Biochemist: The target is a PIN domain nuclease from Bacteroidota, with this sequence: MEIICLDTSVLVEYYRSKDKSKSFWFALSMKYQFNIPAVVKYEILRGDKKKDKFWINIFEYISILPFDTECAEIASEIYQLLKGKNQLVGSDDIMIAATAKKNKLKIATVNSEHFYRIEGIKIISPKDLNL

The starting nanobody is: EVQLVESGGGLVQAGGSLRLSCAASGRTFSLLGMGWFRQAPGKERTFVARIFLIDGTTYYADSVKGRFTISRDNAKNTVYLQMNSLKPEDTAIYYCAATRSGFGVESYKYWGQGTQVTVSS

Here is the predicted structure of the unmutated complex.
């Protein structure tokens, strides 16, 4: 079964969903296995003041992909290409994309507009699953 | 690694109830989910119910919704299937299964031996 990266937006959409069985992550779970980029963990934890057990469990049970020196090199290449096209996105999104690219994984996201300008990565959105 | 043992199967009259149990042992940390599947004689194994162990979220096959309930014991590595309003069509071998990484049938790497449920008319 194919392994993909989860973007922050996928996990947050699941967390906030009233009916989790209709969420994007739930639909993805029928087809894929998952890794979480370390930057996604950072983004979630910086907003998790109450230390919700849900997030503790997520990061215990799903493998975290480190942001290492090769990720930094790839992120710098992405930054330069986007800057040259006047198409910069947030630095967290660049680092998430670099992690996925280094590991040759697709990115699942509900915010495809954050990633589709980045060359050499593939995305999966709710539209790709007819959601 | 992970061993799953089902219990609670048996013979029951239509309209009756049974509660199946699945005890997990071994390296049970980091299990993402557990589920129940069933196989009628001469048929393919089909999904019945699953539970997401992180938050208790459940999902059911349409054929069992409203009649079956999957649950877990938070203090033990045990998952249950409460089966109410049983029909002869529910007759099958019921298998407990567990996964670490996804919920597609291919992701369930750990399977129990199965327990027989027979519903007489």
């Amino acid at each position: 079964m194919e392994i993909i990266c989860l973007d922050t937006s996928v996990l947050v959409e699941y967390y906030r969903s009233k009916d989790k069985s209709k969420s994007f992550w739930f639909a993805l779970s029928m087809k894929y296995q998952f890794n979480i980029p370390a930057v996604v963990k950072y983004e979630i934890l910086r907003g998790d003041k109450k230390k919700d057990k849900f997030w503790i469990n997520i990061f215990e049970y799903i493998s975290i992909l480190p942001f290492d020196t090769e990720c930094a090199e790839i992120a710098s290449e992405i930054y330069q290409l986007l800057k040259g096209k006047n198409q910069l996105v947030g630095s967290d999104d660049i680092m998430i994309a670099a992690t996925a690219k280094k590991n040759k994984l697709k990115i699942a996201t509900v915010n495809s507009e954050h990633f589709y300008r980045i060359e050499g990565i593939k995305i999966i959105s709710p539209k790709d699953l007819n959601l | 690694e992970v061993q799953l043992v089902e219990s609670g199967g048996g013979l029951v009259q239509a309209g009756g109830s049974l509660r199946l149990s699945c005890a997990a042992s071994g390296r049970t940390f980091s299990l993402l989910g557990m589920g129940w599947f069933r196989q009628a004689p001469g048929k393919e194994r089909t999904f019945v119910a699953r539970i997401f162990l992180i938050d208790g979220t459940t999902y059911y096959a349409d054929s069992v919704k409203g009649r079956f309930t999957i649950s877990r014991d938070n203090a033990k590595n045990t998952v249950y299937l409460q089966m109410n309003s049983l029909k002869p069509e529910d007759t099958a071998i019921y298998y407990c299964a567990a996964t670490r990484s996804g919920f597609g049938v291919e992701s369930y790497k750990y399977w129990g031996q199965g327990t027989q449920v027979t519903v007489s008319s």

Structural biologist: Every structure and binding effect here is predicted by computer, not measured at the bench.

Biochemist: Numbering sequentially along each chain, assess whether the binder mutations Leu31 to Asn and Ser101 to Arg damage binding.

Structural biologist: They do; predicted binding suffers. Neither this candidate nor the starting design settles into a reliable pose, so contacts cannot explain why. The starting design remains the reference.

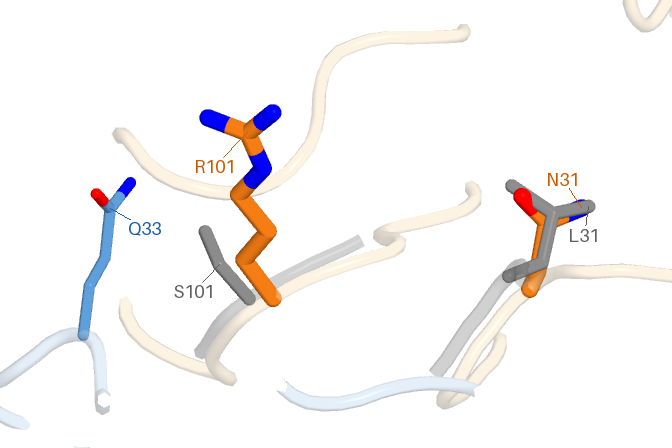
Leu31 to Asn and Ser101 to Arg with target Gln33, showing old side chains in gray, new ones in orange and target residues in blue. Dashes in these pictures mark polar contacts in a single prediction; the description keeps to bonds found in a majority of the models.

Biochemist: Is Tyr59 to Gln better, worse or the same as the reference?

Structural biologist: About the same, by prediction. CDR2 trades an aromatic ring for an amide, but the pose remains uncertain, and Tyr59 stays.

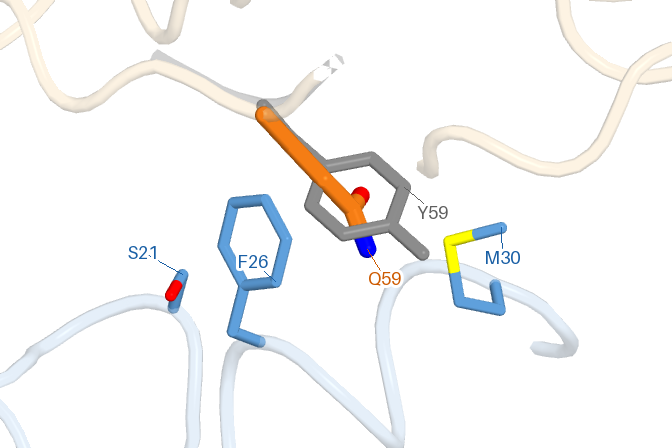
Tyr59 to Gln with target Ser21, Phe26 and Met30.

Biochemist: I need a binder at least as good as the reference. Does Phe52 to Ile with Ser101 to Ile clear that bar?

Structural biologist: No, it is predicted to fall short. These CDR2 and CDR3 mutations yield no dependable pose, and I cannot separate their effects. Neither is kept.

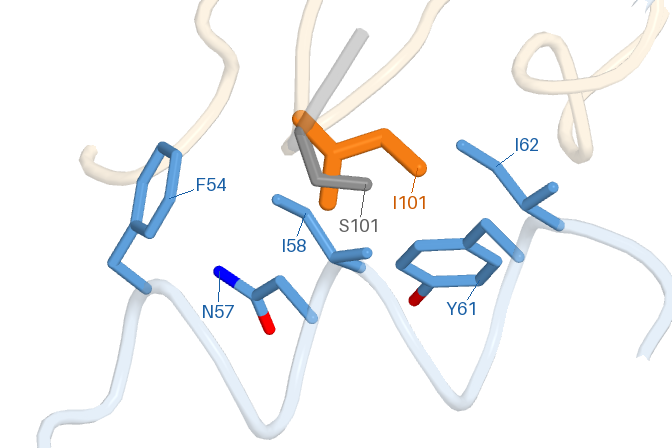
Ser101 to Ile, with the old binder overlaid on the new pose, beside target Phe54, Asn57, Ile58, Tyr61 and Ile62.

Biochemist: Describe how the candidate with Arg50 to Met and Phe103 to Asn binds.

Structural biologist: It is predicted to bind far more tightly, and becomes the reference. A clear pose emerges, with Met50 in CDR2 resting against the target's helical Phe26. In CDR3, Asn103 contacts target Ser29 and Met30 and hydrogen-bonds to Ser29, including backbone to backbone. Methionine plausibly suits a hydrophobic surface better than charged arginine, but this pair alone cannot assign credit.

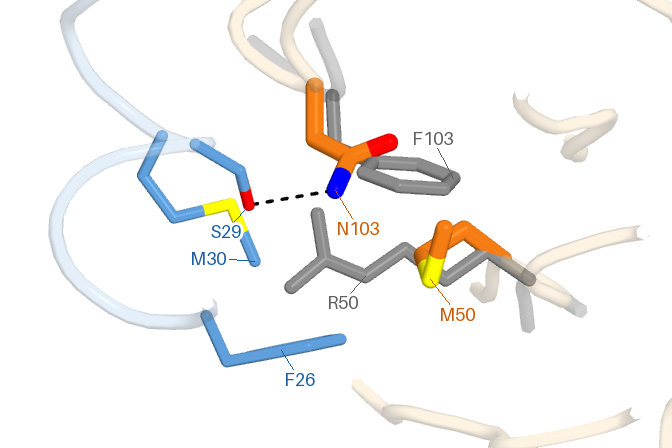
Arg50 to Met and Phe103 to Asn with target Phe26, Ser29 and Met30.

Biochemist: Identify the impact of Ser101 to Asn on binding strength.

Structural biologist: Predicted strength increases, so we carry it forward. Ser101 already touches Gln33 and hydrogen-bonds to the backbone of Phe34, both on a target strand. Asn101 preserves those contacts, leans on Phe34 and adds a hydrogen bond from its own backbone to Gln33. That closer fit to the strand apparently outweighs Asn103 losing its side-chain bond to target Ser29.

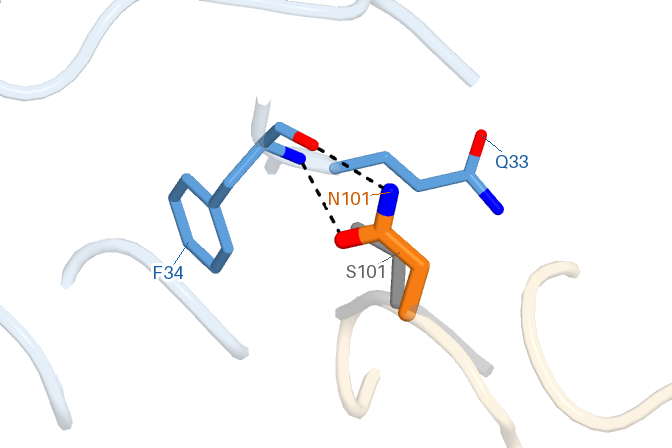
Ser101 to Asn with target Gln33 and Phe34.

Biochemist: Assess whether Met50 back to Arg damages binding.

Structural biologist: It does; predicted binding suffers badly. Arginine lies against target Met30 instead of Phe26, and the binder's Asn103 loses its own contact with Met30. This isolates position 50 and suggests the patch prefers an uncharged, hydrophobic partner. Met50 stays.

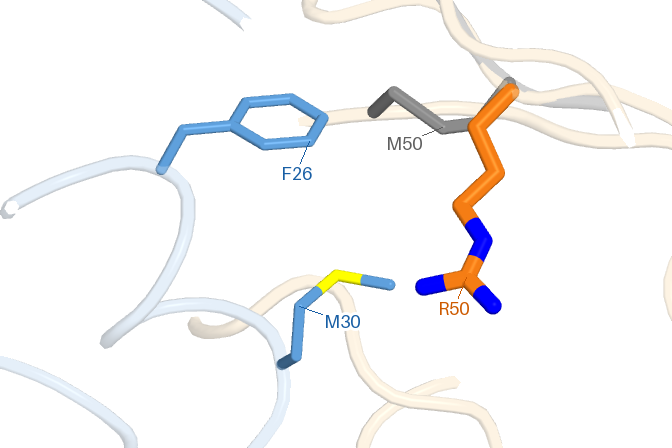
Met50 to Arg with target Phe26 and Met30.

Biochemist: Is Ile54 to Glu better, worse or the same?

Structural biologist: Much worse in the prediction, so we keep isoleucine. This CDR2 residue nestles among the target's Trp25, Phe54, Ile58 and Tyr61, whereas glutamate leaves no trustworthy pose. Burying a carboxylate among those hydrophobic side chains would probably be costly.

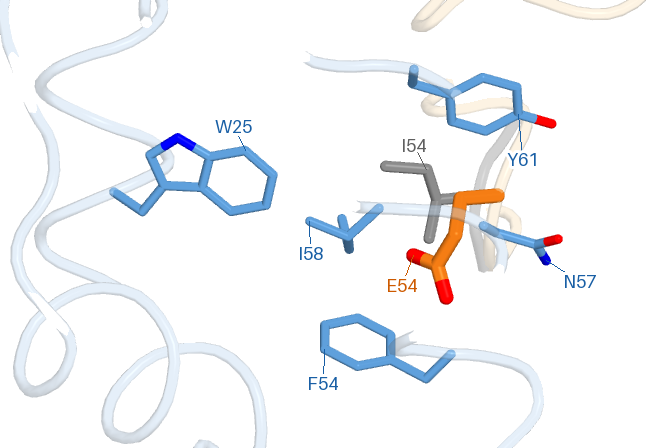
Ile54 to Glu with target Trp25, Phe54, Asn57, Ile58 and Tyr61.

Biochemist: Does Tyr59 to Val at least match the reference?

Structural biologist: No, its predicted binding falls short. Tyrosine spans target Phe26 and Met30, while valine reaches only Phe26, so the ring's reach seems useful and we retain it. Glutamine was neutral here, but in a binder with no settled pose.

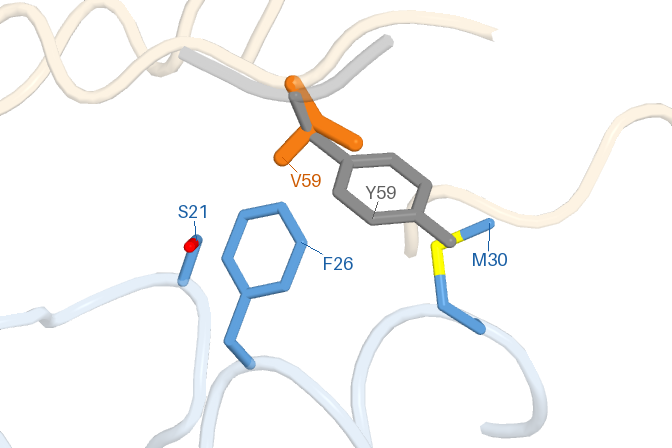
Tyr59 to Val with target Ser21, Phe26 and Met30.

Biochemist: Describe how Thr57 to Asn binds compared with the reference.

Structural biologist: More weakly, according to the prediction. Threonine hydrogen-bonds to target Tyr14 and sits against Lys20 and Ser21; asparagine only grazes Tyr14 and Lys20. The binder's Tyr59 gains a bond to Tyr14 and contact with Ser21, but its Met50 and Phe52 leave target Phe26, and its Asp55 no longer rests on Tyr14. CDR2 seems to fit better with compact threonine, which stays.

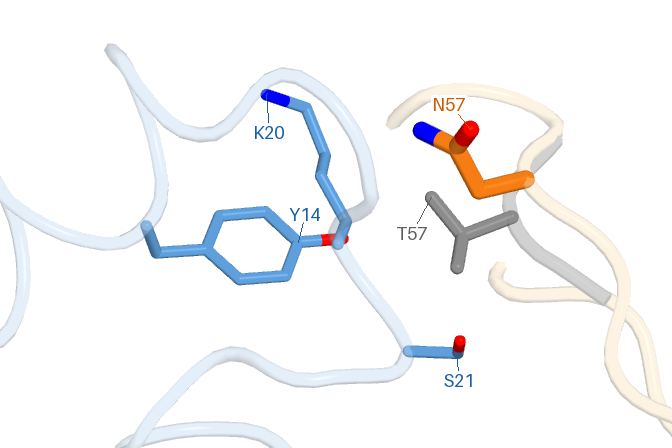
Thr57 to Asn with target Tyr14, Lys20 and Ser21.

Biochemist: What impact does Asn103 to Tyr have?

Structural biologist: Predicted binding strength drops sharply. Tyrosine keeps the contact and backbone hydrogen bond with target Ser29 but loses Met30. That modest change hardly explains so large a drop. We discard the candidate.

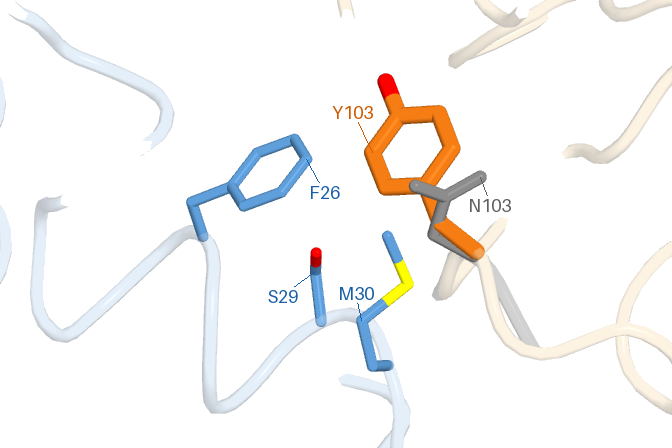
Asn103 to Tyr with target Phe26, Ser29 and Met30.

Biochemist: Assess whether Asn103 back to Phe damages binding.

Structural biologist: It doesn't; predicted binding improves, making this the reference. Phenylalanine keeps asparagine's contacts with target Ser29 and Met30, backbone bond included, and also reaches Phe26, although the binder's Phe52 loses touch with that residue. A nonpolar ring seems to suit this patch, and tyrosine's extra hydroxyl may not fit. It also suggests that Met50 drove the earlier paired gain.

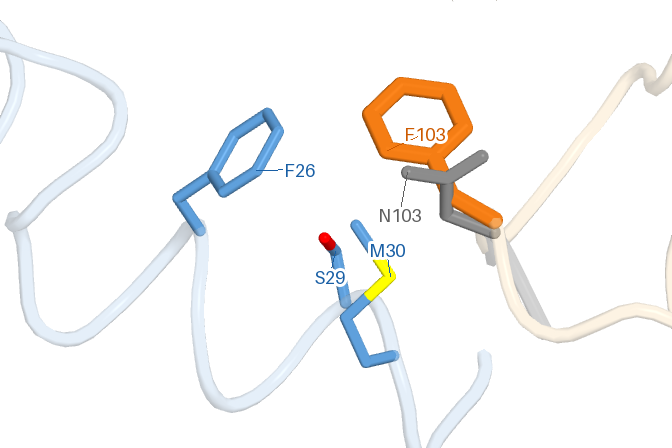
Asn103 to Phe with target Phe26, Ser29 and Met30.

Biochemist: Is Asn101 to Ile better, worse or the same?

Structural biologist: Far worse, as modelled. Asparagine hydrogen-bonds with target Gln33 and Phe34, but with isoleucine the pose becomes unreliable. Its side chain cannot bond to the strand's backbone as serine and asparagine do, which may be why. Asn101 stays.

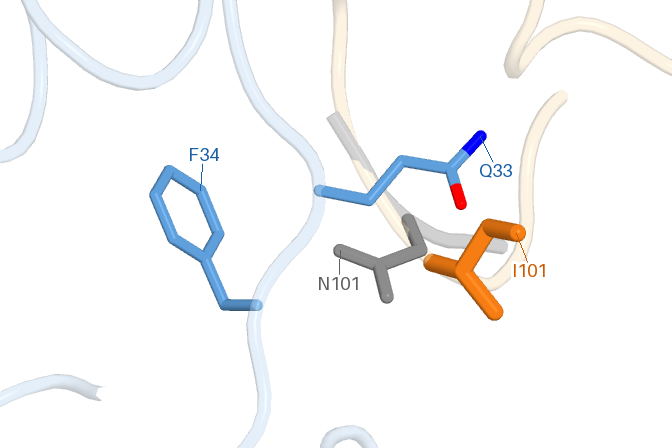
Asn101 to Ile with target Gln33 and Phe34.

Biochemist: Does Leu31 to Glu with Leu32 to Ile clear the bar set by the reference?

Structural biologist: Yes, it is predicted to roughly match it, though without a gain we keep both CDR1 leucines. Leu31 only brushes target Tyr61, and glutamate makes no lasting contact. Isoleucine at 32 rests on Tyr61 as leucine does, plausibly preserving the contact that matters.

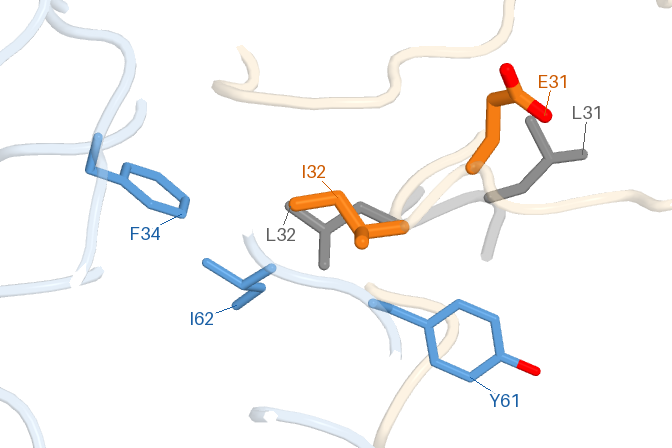
Leu31 to Glu and Leu32 to Ile with target Phe34, Tyr61 and Ile62.

Biochemist: Describe how Leu31 to Ala binds.

Structural biologist: It is predicted to bind much more weakly, and we drop it. Both residues merely skim target Tyr61, so direct contact doesn't explain this. Elsewhere, binder Thr57, Tyr59 and Phe103 lose contact with target Ser21, Met30 and Phe26, respectively. Perhaps a larger side chain supports the loops, which would fit glutamate being tolerated alongside Ile32.

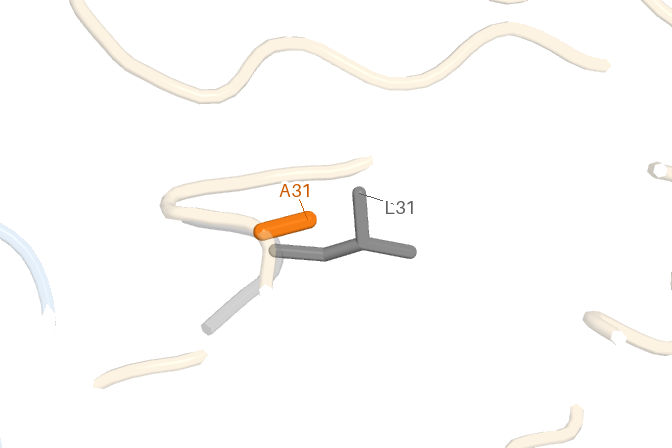
Leu31 to Ala, with no target residue close enough to be drawn.

Biochemist: Identify the impact of Ser107 to Thr.

Structural biologist: Predicted binding strength decreases greatly, so serine stays. Threonine presses against target Met1 and Gln33, which serine only brushes, but the binder's Phe103 loses target Phe26. The added methyl may nudge CDR3 away from a more valuable contact.

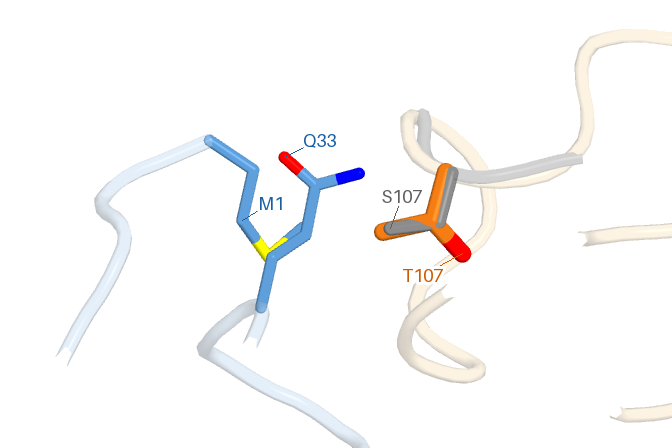
Ser107 to Thr with target Met1 and Gln33.

Biochemist: Which design is best overall?

Structural biologist: The one carrying Arg50 to Met and Ser101 to Asn, with Phe103 restored. It has a confidently modelled interface and far better predicted binding than the start: EVQLVESGGGLVQAGGSLRLSCAASGRTFSLLGMGWFRQAPGKERTFVAMIFLIDGTTYYADSVKGRFTISRDNAKNTVYLQMNSLKPEDTAIYYCAATRNGFGVESYKYWGQGTQVTVSS

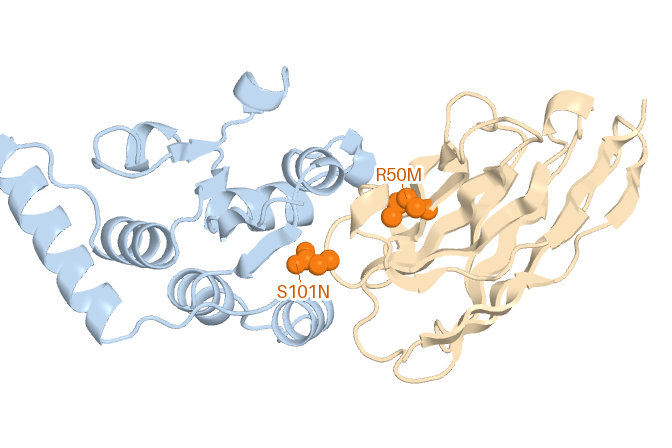
The whole final complex, with the target pale blue, the binder pale orange and side chains that differ from the start as orange spheres.

Biochemist: What does this target want from a binder?

Structural biologist: The predictions favor hydrophobic cover for its helices. The binder's Met50, Tyr59 and Phe103 cover the patch formed by target Phe26 and Met30. Binder Ile54 sits among target Phe54, Asn57, Ile58 and Tyr61, and binder Phe52 meets Tyr14 and Trp25. The binder's Phe29, Ser30 and Leu32 also contact target Tyr61.

They also favor well-placed hydrogen bonds: binder Asp55 and Thr57 to target Tyr14, the backbones of binder Phe103 and Gly104 to target Ser29, and a small polar residue at binder position 101, preferably asparagine, to the strand at Gln33 and Phe34.

In the binder, they argue against charge at 50 or 54, asparagine at 57, valine at 59, isoleucine at 101 and tyrosine at 103. Even peripheral positions need care, since shrinking Leu31 to alanine or enlarging Ser107 to threonine costs contacts elsewhere and much predicted binding.